Designing a nanobody against the DUF4325 domain-containing protein from Psychrilyobacter

Target sequence: MVIVVKNFIDQDAEVLYLNIMNNLKRDVKITLDFKGIEKTTYDFLENTVGKVIEEKGFESIQNNIRFRNVDTGIKEMLSKLIKDMNKK

Starting nanobody, numbered sequentially rather than by an antibody scheme: QVQLVESGGGLVQAGGSLRLSCAASGFTIKNAVLTWYRQAPGKEREWVAAISRDGNRAHYADSVKGRFTISRDNAKNTVYLQMNSLKPEDTAVYYCNVLRRRSTGSVDSYWGQGTQVTVSA

Predicted starting complex, target first:
């Protein structure tokens, strides 16, 4: 399933998070499509992707979630977020 | 006895309108995230629209933006999808989904059985 992140950006991290979780429960591989997004906040990523990692573990990101069309700055924030979550 | 029942589907000509309803019983939709999905024959289930827990923000797939409106009525425990300017490409089974976060931190997901929408040219 492709989820277009721009449809949720700047407004409802919770709505995106819950929709990601809903589709993971169905054993569905998810593509998070960042098309049209040049900038976002670390807080947004933490409350979406970060919460998924916290709930399901890092392995669910590696095996079940793909990222597409991610701007370089957002890639760096995602890498930092994943690194920070793994330092527990 | 938790149940979601979709209704309001049917056959309509292109350019027409339909209003889908999804009535919940056995639980409240208050403070839940409400979502509509659709699935055409032979295709993956597609996210269509979602509305925030307080009802103040609605989100739409690009393919339906400007034509569809999601809304909620907490007093009637019902979520709606108003579909205007319908196209043959909108033909699908439409599913209502309710997402609630439990006090334990887990997420409950409730699905309806779906309602058929068919848009003829």
């Amino acid at each position: 399933m492709v989820i277009v992140v721009k449809n949720f950006i700047d407004q409802d991290a919770e709505v995106l998070y819950l929709n990601i979780m809903n589709n993971l429960k169905r054993d569905v591989k998810i593509t998070l499509d960042f098309k049209g997004i040049e900038k976002t906040t670390y807080d947004f990523l933490e409350n979406t992707v970060g919460k998924v990692i916290e709930e399901k573990g890092f392995e669910s990101i590696q095996n079940n979630i793909r990222f597409r069309n991610v701007d370089t700055g957002i890639k760096e924030m995602l890498s930092k977020l994943i690194k920070d979550m793994n330092k527990k | 006895q938790v149940q979601l029942v979709e209704s309001g589907g049917g056959l309509v000509q292109a350019g027409g309108s339909l209003r889908l309803s999804c009535a919940a019983s056995g639980f409240t939709i208050k403070n839940a995230v409400l979502t509509w999905y659709r699935q055409a024959p032979g295709k993956e289930r597609e996210w269509v629209a979602a509305i925030s827990r307080d009802g103040n923000r609605a989100h739409y797939a690009d393919s339906v933006k400007g034509r569809f409106t999601i809304s909620r009525d907490n007093a009637k425990n019902t979520v709606y999808l108003q579909m205007n300017s319908l196209k043959p490409e909108d033909t699908a089974v439409y599913y209502c989904n309710v997402l609630r976060r439990r006090s334990t931190g887990s997420v409950d997901s409730y699905w309806g059985q779906g309602t058929q929408v068919t848009v003829s040219a």

All structures and binding effects described here are computed predictions, not measurements.

Problem, round 1: What does S109→Y do in the binder's CDR3 loop?

Solution: Predicted binding is weaker, and the swap is dropped. The serine hydrogen-bonds to target N22. The tyrosine variant cannot be placed reliably on the target, so no new contacts explain the loss.

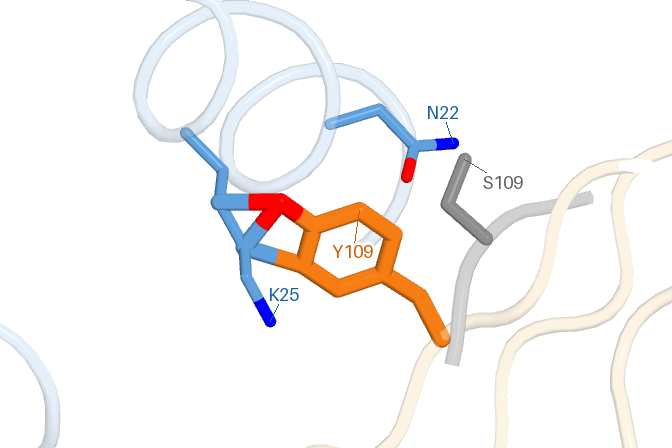
S109→Y is shown with target N22 and K25, with the old side chain gray, the new one orange and target residues blue. Each close-up shows one of several predicted models, with close polar atoms joined by dashes; a bond that most other predictions lack is treated as absent in the text.

Problem, round 2: How does the starting design respond to V33→I in CDR1?

Solution: Predicted affinity decreases, so valine stays. It rests against V15 and L18 on a target helix. Isoleucine's extra carbon may crowd a snug fit, though the variant's modelled complex is too uncertain to confirm this.

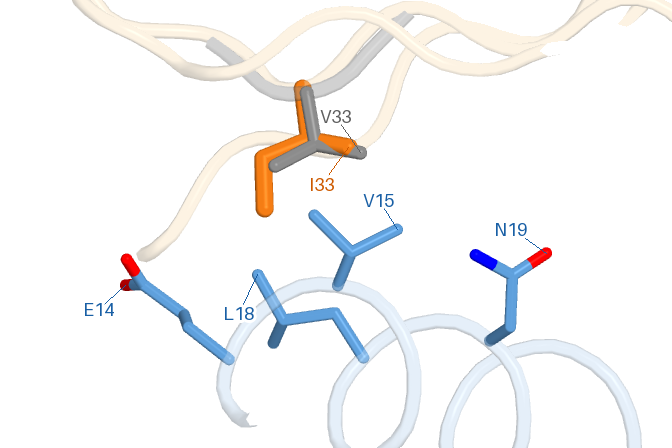
V33→I is shown with target E14, V15, L18 and N19.

Problem, round 3: What happens with the CDR3 pair N97→S/S109→Y?

Solution: Predicted binding is improved, making this the best design so far. Binder S97 keeps the hydrogen bond that asparagine makes to target N22, while Y109 trades serine's bond for contact with target M21, N22 and K25. Binder T35 and Y37 gain hydrogen bonds to target N19 and N22 respectively, and R101 gains a salt bridge to target E14, although V107 loses its backbone bond to target K25. Since the tyrosine alone is predicted to be damaging, the shorter residue at 97 may let the loop settle differently.

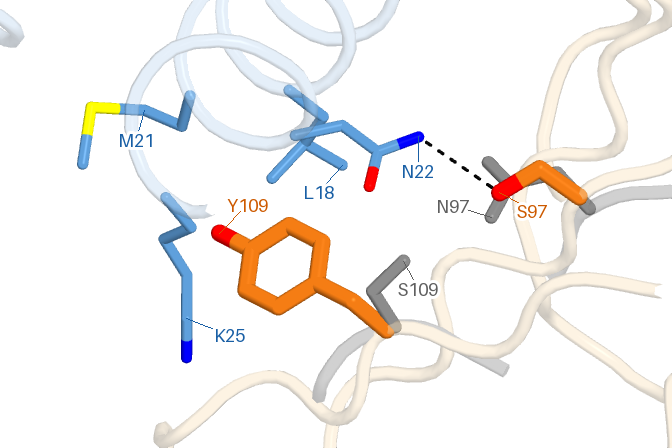
N97→S/S109→Y is shown with target L18, M21, N22 and K25.

Problem, round 4: With binder S97 in place, what does the reversal Y109→S do?

Solution: Predicted binding is about unchanged, and the best design so far keeps Y109. Serine gives up the ring's contacts but bonds to target N22 again, and binder V107 regains its bond to target K25. The binder's T35 hydrogen bond and R101 salt bridge disappear. This variant differs from the start only by N97→S, so that swap appears to carry the gain in round 3.

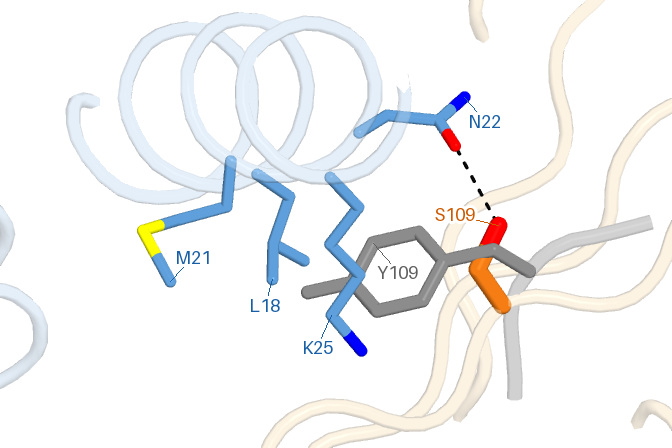
Y109→S is shown with target L18, M21, N22 and K25.

Problem, round 5: How does H59→I in CDR2 fare?

Solution: Computed binding goes up, and the swap is carried forward. Histidine hydrogen-bonds to target D12 and the N7 backbone, and touches F8. Isoleucine cannot make those bonds, but lies against target N7, F8, D12 and V15. A nonpolar fit beside F8 and V15 seems to be worth more than the polar contacts it replaces.

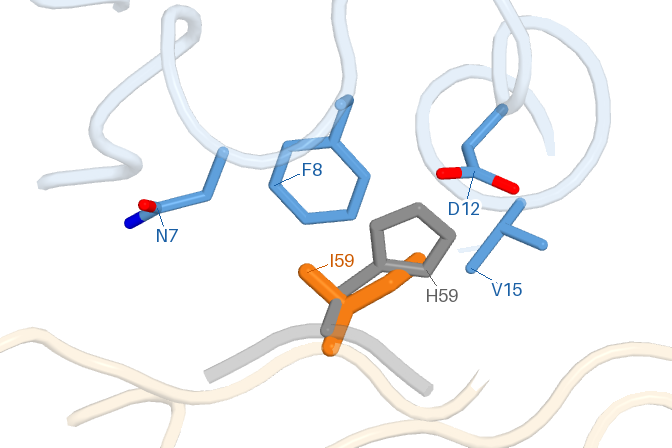
H59→I is shown with target N7, F8, D12 and V15.

Problem, round 6: Now that the binder carries I59, what is the effect of Y109→S?

Solution: Predicted binding is reduced, so tyrosine remains. Serine touches and hydrogen-bonds to target N22 but does not reach M21 or K25, and binder R53 loses its packing against target E14. A swap that is neutral in one design can carry a cost in the next.

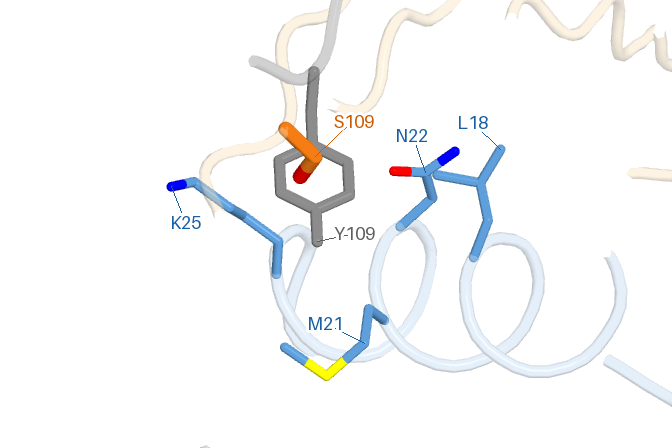
Y109→S is shown beside target L18, M21, N22 and K25.

Problem, round 7: What follows from a positive charge at the same position, Y109→R?

Solution: Predicted affinity decreases sharply, and the swap is rejected. No dependable arrangement of the complex emerges. Tyrosine lies against target M21, N22 and K25, so arginine may both sacrifice the ring's fit and be repelled by that lysine.

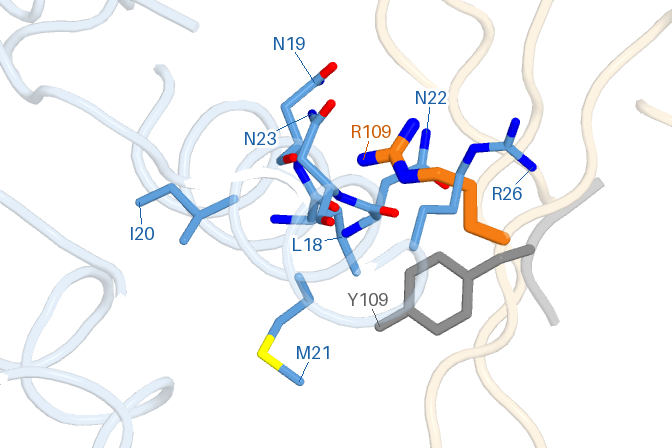
Y109→R, laid onto the earlier design's pose, is shown with target L18, N19, I20, M21, N22, N23 and R26.

Problem, round 8: What does A50→I do in CDR2?

Solution: It is predicted to be very damaging, and alanine stays. Alanine only grazes target V15 and N19, but light contact need not mean spare room. The branched isoleucine may be too bulky, although its placement is too uncertain to tell.

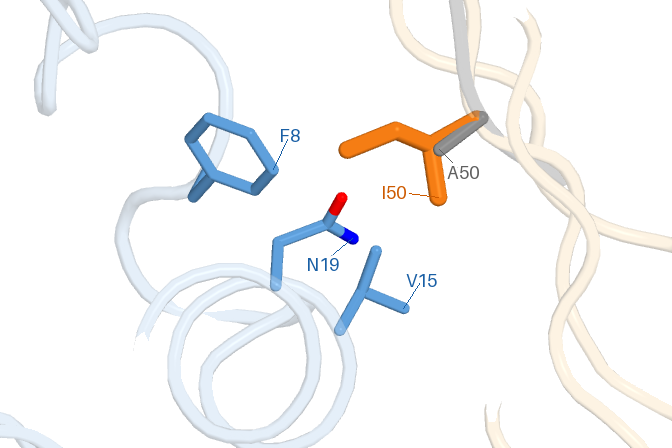
A50→I, laid onto the earlier design's pose, is shown with target F8, V15 and N19.

Problem, round 9: How does a negative charge in CDR3, Y109→E, fare?

Solution: Computed binding goes down steeply, so Y109 is kept. Glutamate could in principle pair with target K25, but the variant yields no trustworthy complex. With both charges faring poorly, the patch around target M21, N22 and K25 seems to prefer a broad, neutral side chain.

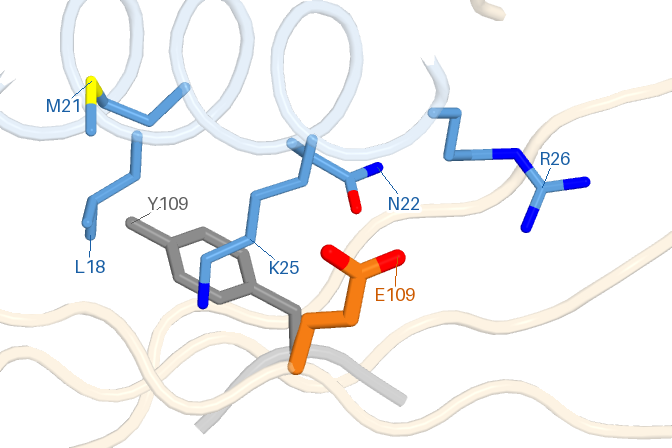
Y109→E is shown with target L18, M21, N22, K25 and R26.

Problem, round 10: What happens with R101→K/Y109→H, both in CDR3?

Solution: Predicted binding is much weaker, and neither swap is kept. Lysine retains the charge with which arginine pairs with target E14, and histidine offers a smaller, more polar ring than tyrosine. The new contacts cannot be read with confidence, and neither swap is tested alone, so the loss cannot be assigned to either.

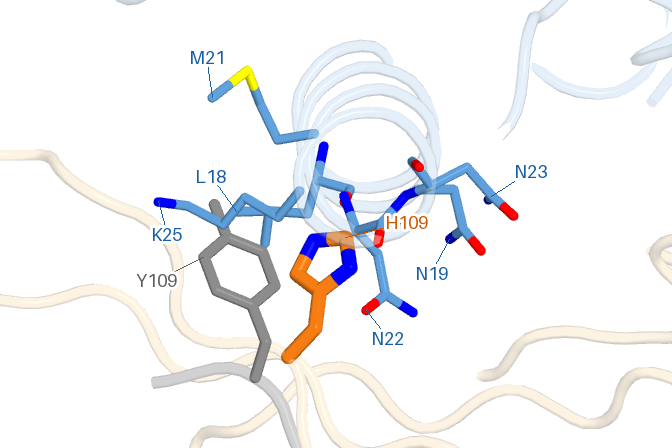
Y109→H, laid onto the earlier design's pose, is shown with target L18, N19, M21, N22, N23 and K25.

Problem, round 11: What is the effect of R101→Y in CDR3?

Solution: Predicted affinity increases, and Y101 joins the best design so far. Arginine's salt bridge to target E14 gives way to a hydrogen bond, and the ring leans against target E14 and L18. Binder W47 also picks up contact with target M1. Tyrosine probably suits this spot because it serves both an acidic neighbor and a hydrophobic one.

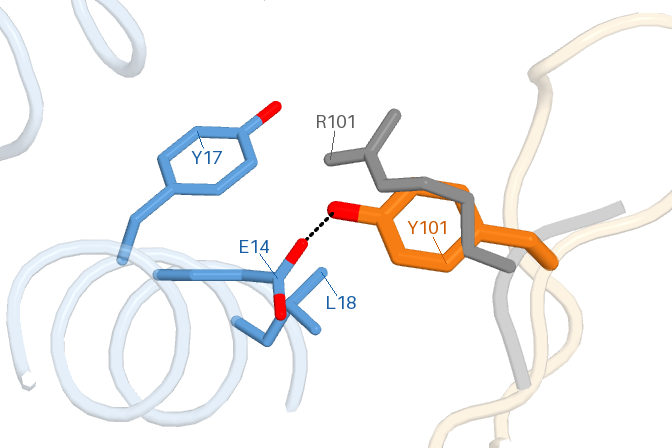
R101→Y is shown with target E14, Y17 and L18.

Problem, round 12: How does the design respond to S52→I in CDR2?

Solution: Predicted binding is greatly reduced, so serine stays. Isoleucine presses against target V15, which serine only brushes, and binder R45 gains contacts with target M1 and V2. However, binder T35 loses its hydrogen bond to target N19, while W47 and R53 lose packing against target M1 and E14 respectively. The added bulk may shift the binder, buying a local contact at the expense of the wider fit.

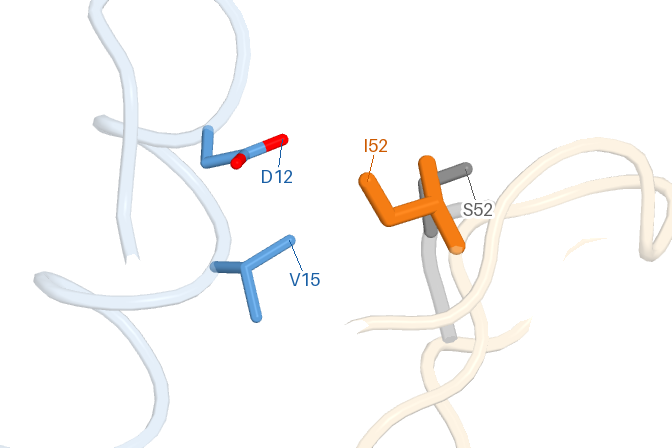
S52→I is shown with target D12 and V15.

Problem, round 13: With binder Y101 present, what does Y109→S do?

Solution: Computed binding goes down, and tyrosine is retained. Serine offers a hydrogen bond to target N22 in place of the ring's broader contact. Binder T35 also loses its bond to target N19, as does the Y60 backbone to target N7, suggesting that the ring helps steady distant parts of the interface.

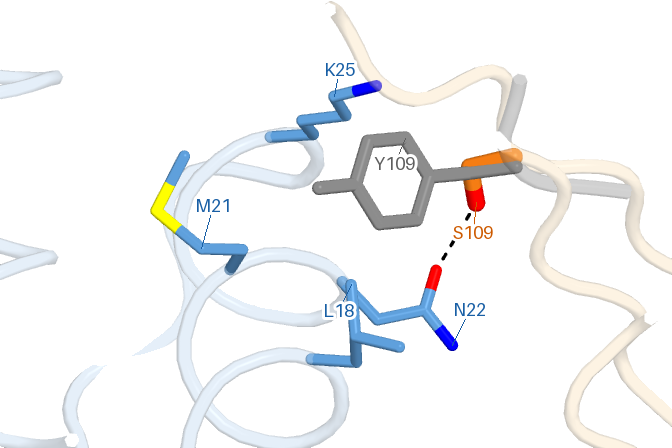
Y109→S is shown next to target L18, M21, N22 and K25.

Problem, round 14: What comes of I59→R/L99→Q, in CDR2 and CDR3?

Solution: Predicted binding is weaker, and the pair is dropped. Arginine forms a salt bridge with target D12 but lacks isoleucine's contacts with target N7, F8 and V15. Glutamine keeps leucine's contacts with target L18 and N22 but not N19. Lost hydrophobic surface is a plausible cause, though the swaps' shares cannot be separated.

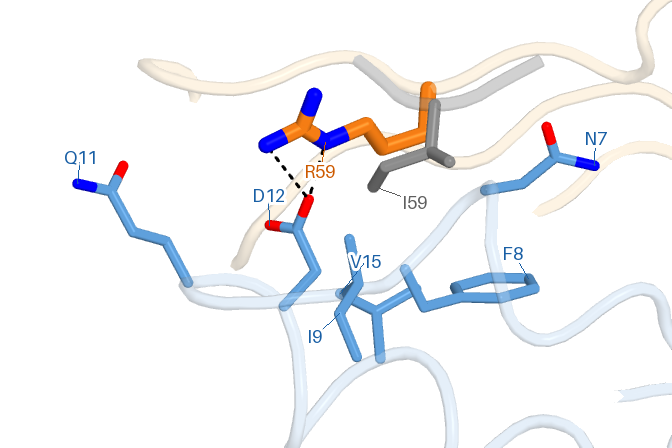
I59→R is shown with target N7, F8, I9, Q11, D12 and V15.

Problem, round 15: How does S97→Y in CDR3 fare?

Solution: The swap is predicted to be highly damaging, and serine stays, with its hydrogen bond to target N22. The variant has no reliable modelled position. Serine outperforms both asparagine and tyrosine here, which suggests that space is tight.

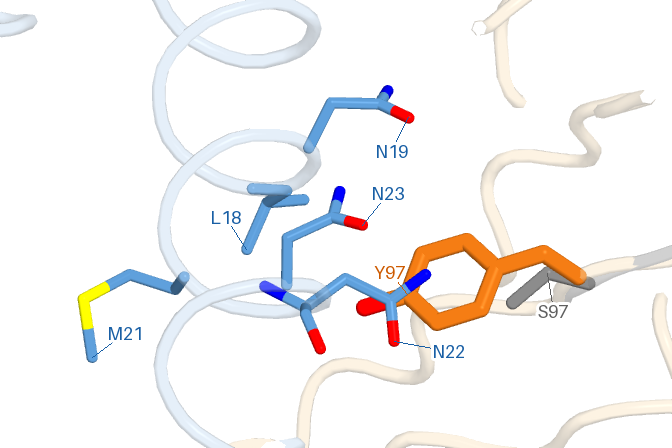
S97→Y, laid onto the earlier design's pose, is shown with target L18, N19, M21, N22 and N23.

Problem, round 16: What does V107→E do in CDR3?

Solution: Predicted affinity decreases, so valine is kept. Glutamate still touches target L18 and adds a hydrogen bond to target Y17, so the contacts do not explain the loss. One possibility is the cost of stripping water from a charge beside a leucine.

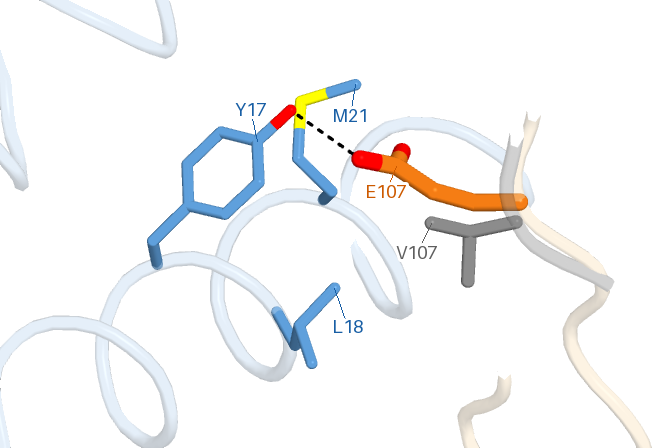
V107→E is shown with target Y17, L18 and M21.

The best design overall comes from round 11 and carries H59→I/N97→S/R101→Y/S109→Y. Its predicted binding is much stronger than that of the starting nanobody, and its interface is modelled with moderate confidence.

Final sequence: QVQLVESGGGLVQAGGSLRLSCAASGFTIKNAVLTWYRQAPGKEREWVAAISRDGNRAIYADSVKGRFTISRDNAKNTVYLQMNSLKPEDTAVYYCSVLRYRSTGSVDYYWGQGTQVTVSA

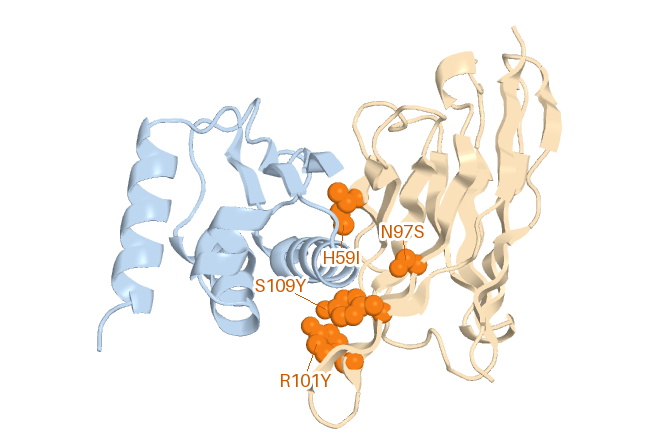
The whole final complex is shown with the target pale blue, the binder pale orange and the side chains that differ from the start as orange spheres.

The predictions favor a binder that covers the target's helical face, from D12 to K25, with well-fitting, mostly uncharged side chains. Binder V33, L99 and V107 supply nonpolar contact around target L18, and isoleucine at 59 reaches target F8 and V15. Tyrosine suits binder position 101, beside target E14 and L18. It also suits 109, over target M21, N22 and K25, though its advantage there appears only once S97 and I59 are present.

Polar contacts complete the modelled interface. Binder T35, Y37, W111 and a small serine at 97 hydrogen-bond to the target's cluster of N19, N22 and N23, while binder R53, R57 and D62 form salt bridges with target E14, D12 and K6 respectively. The predictions argue against added bulk at binder positions 33, 50, 52 and 97, either charge at 109, glutamate at 107, and making 59 and 99 polar together.